# Side-chain swaps in a minibinder against enamine deaminase RidA

Target, enamine deaminase RidA: MIRKENAKEAKYLGLNIENEYGYAQGVKVGDTIYLSGQVSVDGQGNVVGIGNMETQILQAYANIQKVLEQYNASIENVVDEIIFVTDMEAASRVAGKCRREIYSGTPVVASTVIEISRLAVPELMVEIKCTAKI

Starting binder: SELNLRIQFARIYRDANRVFRRKKRAGLLSDGEISKYQNLIEEAYDVMSKDSGYDKKAARKYIALLEKALAELQ

Folding the sequences together gives this model.
Amino acid sequence: MIRKENAKEAKYLGLNIENEYGYAQGVKVGDTIYLSGQVSVDGQGNVVGIGNMETQILQAYANIQKVLEQYNASIENVVDEIIFVTDMEAASRVAGKCRREIYSGTPVVASTVIEISRLAVPELMVEIKCTAKI
Amino acid sequence: SELNLRIQFARIYRDANRVFRRKKRAGLLSDGEISKYQNLIEEAYDVMSKDSGYDKKAARKYIALLEKALAELQ
């Protein structure tokens, strides 16, 4: 039997891909929340902000917040993030503005930004992987 | 439709930019070629990323320029 503090508490956004590929959007173990990488999709799974890095970054963070809210947590609980982008120059132009908006001031988060060749859907430009602590 | 045009633009932008970055990294482009393609990609991004007041005529122009650039780079 898994001890209660080691039990996995999963949360979802209701997207078709969760069942198709068999994964949760978040898994909490003890005081740690591991989020699946979030991308710029709406509740229907449609890409938001095609061609717009800023819009996609903001939507990806909005989806992170939606998962965290199910744990009664917020973006302020994020301690580590990895940001995958397909266009580093586009991301660099908007990253400071987006992060100030998301974290409501100076972020206290460990962060890595990496340029990659592609994401799962050609119209996606960003994916953000986070770990949060309650 | 505007949605289809936005998808077309995003795809050619990604493809042209990827080949440009690969060839630049490999040392296969002159300084003049680097400047030319970097300027094109930056101008194309400004048009592609416009949320409101999307200029379809400009979008079609930059799609054509990116298609030409991709052909030249390959």

All structures here were modeled, and every binding outcome is a prediction drawn from them, not a measurement.

1. As a result of the binder swap R6I, predicted affinity decreased from that of the starting design, which remained the baseline. In helix 1, R6 had only grazed target I50. Isoleucine packed against it, but binder Y13, R14 and R21 lost their packing on target D87, P122 and E115, respectively, which probably outweighed the local gain.

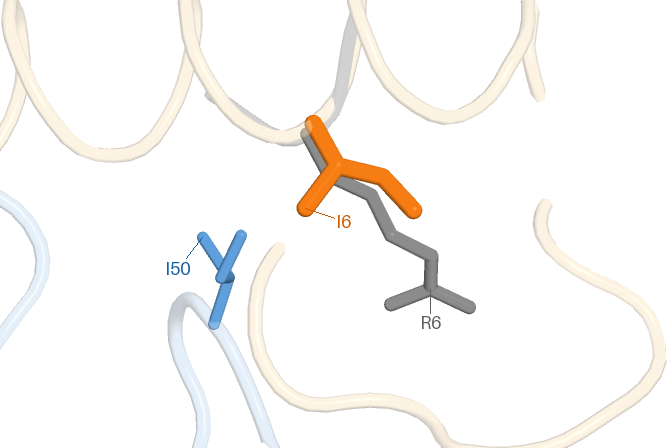
R6I near target I50, with the old side chain gray, the new one orange and target residues blue. Throughout, dashed lines are the polar contacts of just the one model drawn; some don't hold up in repeat predictions, and the text doesn't count them.

2. The S49N variant was expected to bind far more weakly than the baseline. In helix 2, S49 had rested against target N52 and formed a backbone hydrogen bond with it. With asparagine, the binder could not be placed reliably, suggesting little room for a larger side chain.

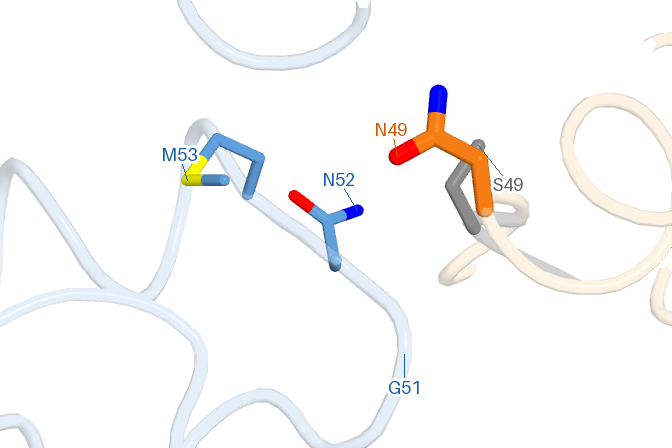
S49N beside target G51, N52 and M53.

3. After A10E, the binder showed a large loss in predicted affinity. A10, in helix 1, had lightly brushed target I50 and G51, and the variant had no dependable binding position. A long, acidic side chain may have been both crowded there and repelled by nearby target E123.

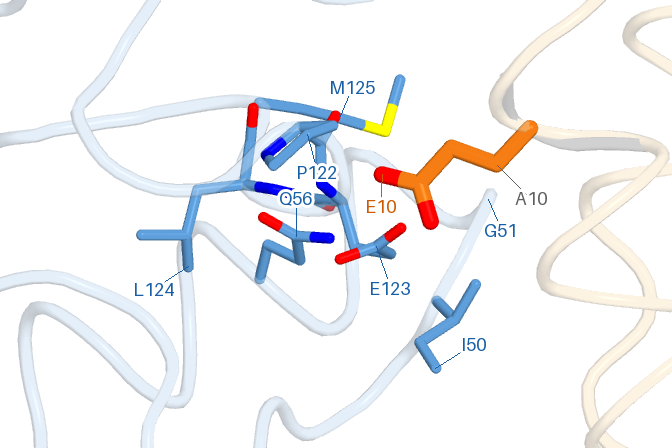
A10E laid onto the earlier design's pose, near target I50, G51, E123 and M125.

4. With R18L, computed affinity rose. Both residues packed against target S117 from helix 1, so the contacts did not explain the gain, though leucine may supply that packing with less flexibility to lose. This variant became the baseline.

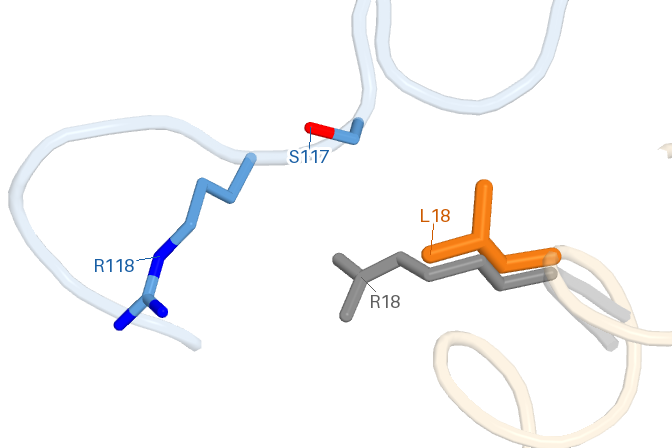
R18L beside target S117 and R118.

5. When I7F and Y45F were made together, the binder was predicted to bind far worse. I7 in helix 1 had packed against target I50 and E123, while Y45 in helix 2 had touched target A90 and hydrogen-bonded to the backbone of target M53. No convincing complex emerged. The missing hydroxyl at 45, the added bulk at 7, or both could have been responsible.

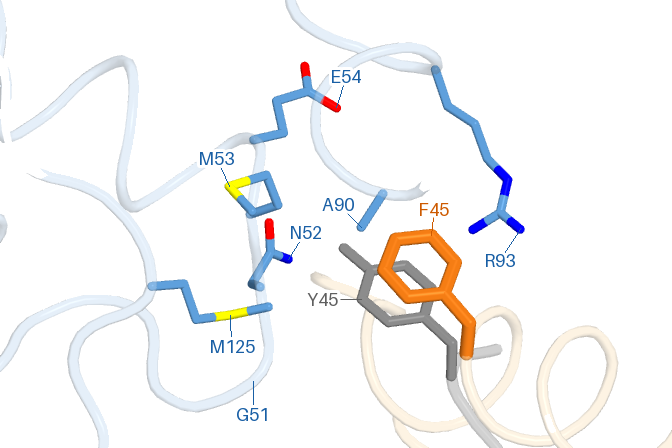
Y45F among target M53, A90 and R93.

6. As a result of R25K and Q38I, modeled affinity decreased. R25 in helix 1 had formed a salt bridge with target E115, and Q38 in helix 2 a hydrogen bond with target E89. Neither replacement kept a lasting contact, and their effects could not be separated.

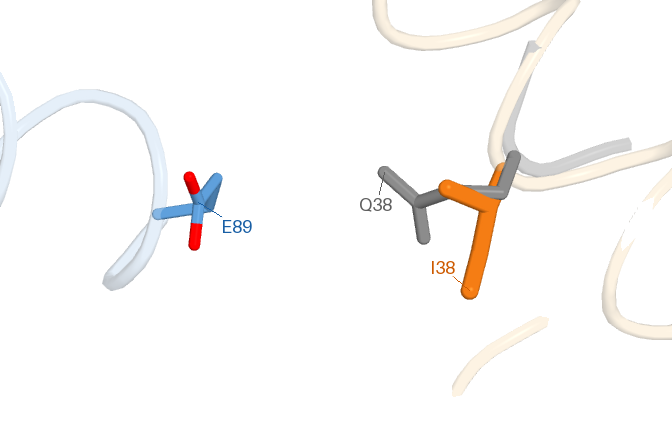
Q38I near target E89.

7. The Y45A variant was expected to bind far more weakly than the baseline. Alanine only skimmed target R93, giving up the hydrogen bond to target M53 and the packing on target A90. A hydrogen bond gained between binder D51 and target T55 did not compensate, which pointed to the tyrosine as an anchor.

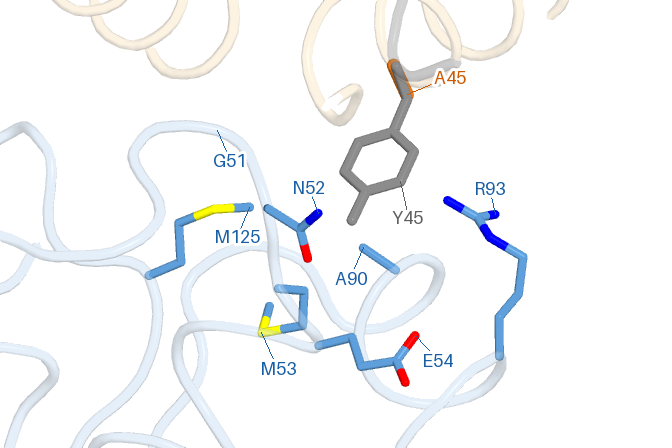
Y45A among target M53, A90 and R93.

8. After L18R and S35A, the binder showed a loss in predicted affinity. The restored arginine scarcely reached target S117, and binder R21 stopped packing against target E115, although binder D51 gained a hydrogen bond to target T55. Position 35 in helix 2 had no persistent contact either way, making the loss of leucine the likelier cause.

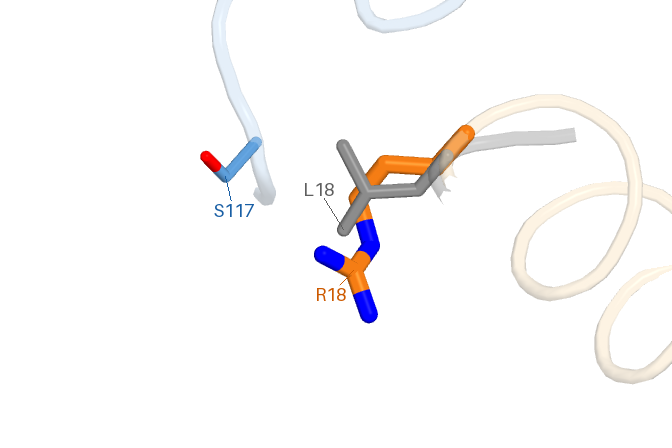
L18R beside target S117.

9. With R25H, computed affinity stayed about where it was. Histidine gave up the salt bridge to target E115, while another appeared between binder E42 and target R93, possibly offsetting it. The baseline kept R25.

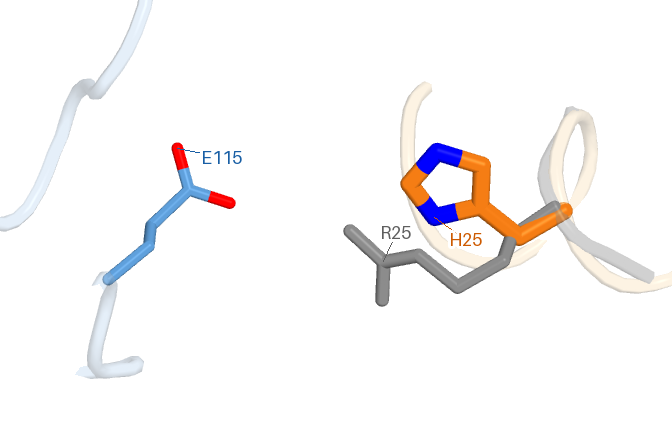
R25H near target E115.

10. When R22E was made, the binder was predicted to bind about equally well. R22 in helix 1 had only brushed target S117, and glutamate found no regular partner. Elsewhere, binder R11 gained packing on target E123, and binder N17 lost a hydrogen bond to target D87. Position 22 seemed peripheral enough to tolerate a charge reversal, but the swap was not kept.

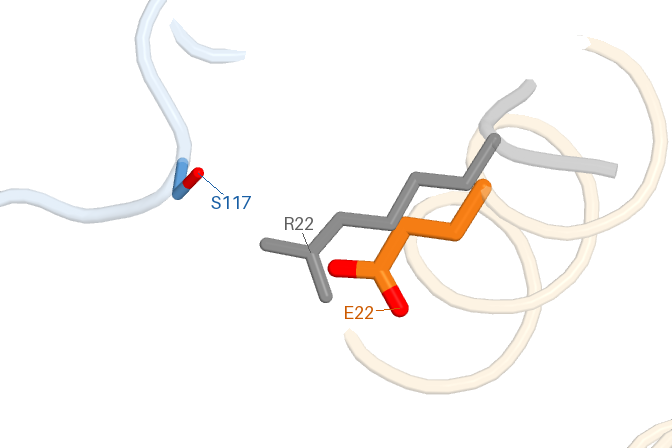
R22E near target S117.

11. Following R14W and Q38R, modeled affinity roughly held. In helix 1, tryptophan traded the packing of R14 on target P122 for packing on target R118 and a hydrogen bond to the backbone of target S117. Position 38 lost its hydrogen bond to target E89, while binder R22 gained one to target S117. Gains and losses may have canceled, and the baseline was unchanged.

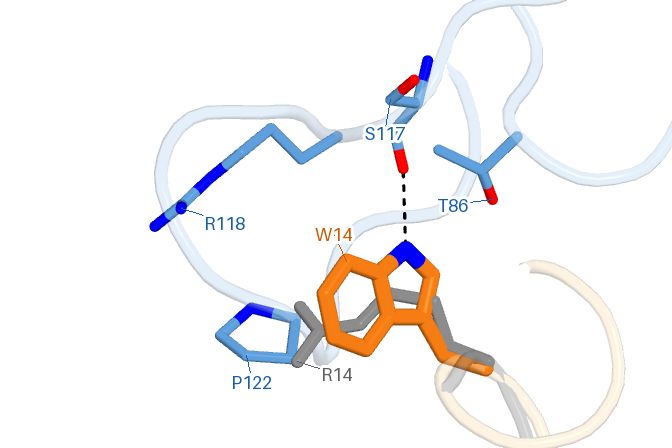
R14W among target S117, R118 and P122.

12. The D51E variant was expected to bind more tightly than the baseline. From its binder loop, aspartate had made only marginal contact with target T55. Glutamate hydrogen-bonded to that threonine and packed against both it and target N52. With the charge unchanged, the extra methylene probably helped by adding reach. D51E joined R18L in the baseline.

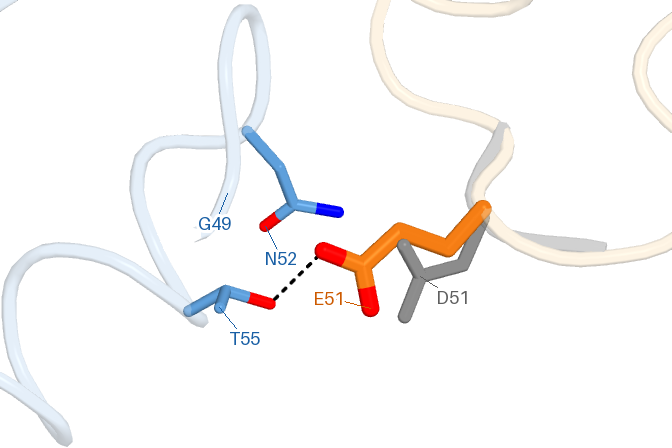
D51E beside target G49, N52 and T55.

13. After E51Y, the binder showed a loss in predicted affinity relative to the new baseline. Tyrosine still lay against target N52 but lost both the packing and the hydrogen bond with target T55. Length alone was apparently insufficient, as a rigid ring may not position its polar group as a flexible glutamate can.

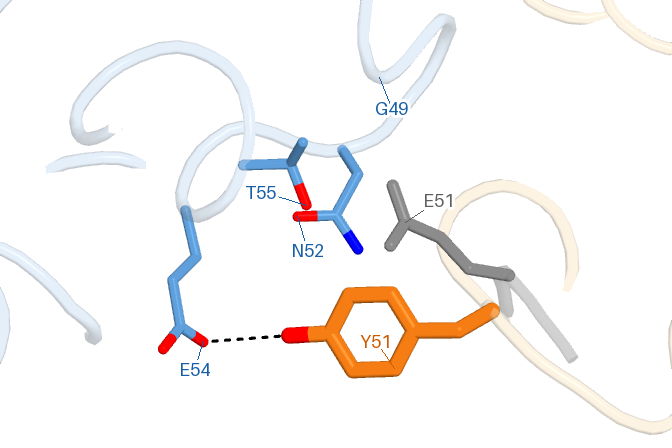
E51Y beside target N52, E54 and T55.

14. With I7V and Y45L, computed affinity fell sharply. Valine preserved the packing on target E123. Leucine packed against target A90 and R93 but lacked the hydrogen bond to target M53, and a new salt bridge from binder D46 to target R93 did not rescue the pair. Given Y45A, losing the tyrosine was the more plausible cause, though this variant did not isolate it.

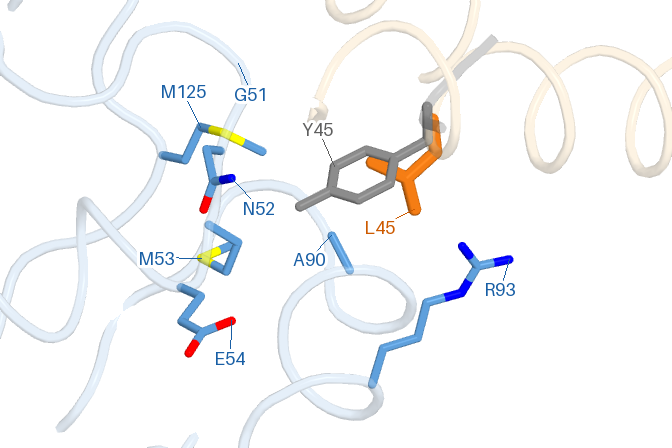
Y45L among target M53, A90 and R93.

15. When I7R and R21K were made together, the binder was predicted to bind better. R7 packed against target E123, as isoleucine had. At position 21 in helix 1, lysine lost the arginine's hydrogen bond to the backbone of target T86, kept the packing and salt bridge with target E115, and added salt bridges to target D87 and E89. Its compact charged tip may suit this acidic cluster, but neither swap was tested alone. Both entered the baseline.

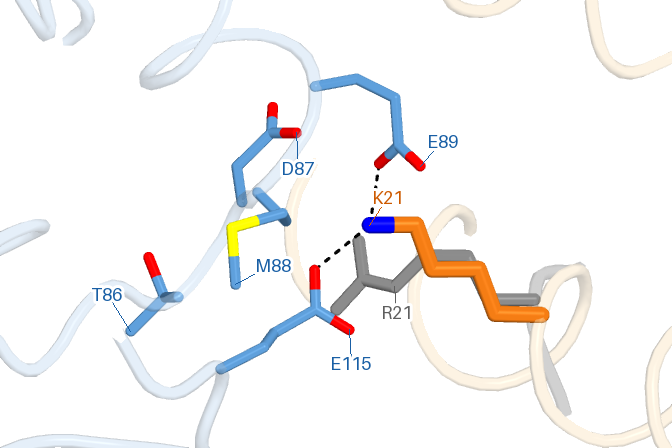
R21K among target T86, D87, E89 and E115.

16. With R14A in place, predicted affinity roughly held. Alanine lost the packing on target P122 but also removed a positive charge close to target R118. Relief of that repulsion may have balanced the lost contact, and the baseline kept R14.

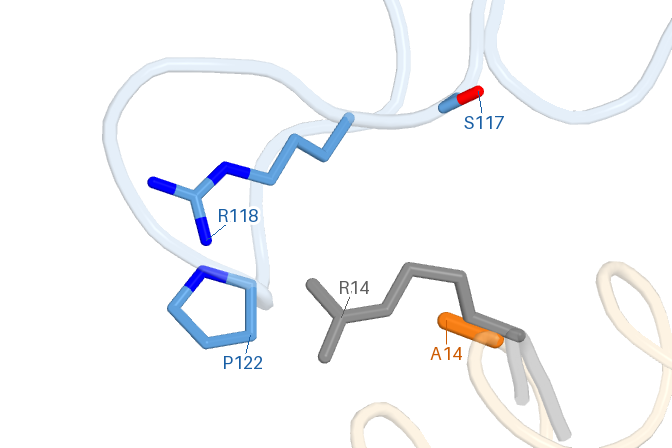
R14A near target S117, R118 and P122.

The best design overall was variant 15, carrying I7R, R18L, R21K and D51E. Its interface was modeled with confidence, and it was predicted to bind far better than the starting design.

Final binder: SELNLRRQFARIYRDANLVFKRKKRAGLLSDGEISKYQNLIEEAYDVMSKESGYDKKAARKYIALLEKALAELQ

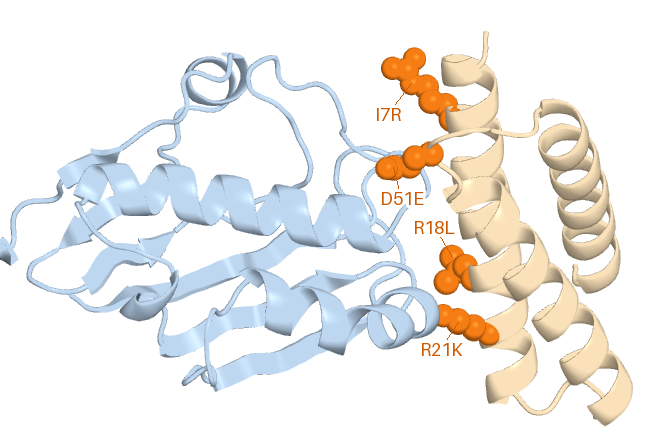
The whole final complex, with the target pale blue, the binder pale orange and the side chains changed from the start as orange spheres.

Against RidA, the predictions favored tyrosine at binder position 45, where it could both pack on target A90 and hydrogen-bond to the backbone of target M53. Nearby, binder M48 and a small S49 lay against the target loop at G51 and N52, while glutamate at 51 reached target T55 better than aspartate or tyrosine did. Along helix 1, they favored leucine at 18 against target S117 and, as a pair, arginine at 7 beside target E123 and lysine at 21 among target D87, E89 and E115. Binder R11 and Y13, never varied, supplied a salt bridge to target E123 and a hydrogen bond to target D87, respectively.

Binder positions 14, 22 and 25 each tolerated the single swap tried there. The predictions weighed most heavily against variants that replaced Y45 or put glutamate at 10 or asparagine at 49. They also disfavored isoleucine at 6, whose added contact came with losses elsewhere along the helix.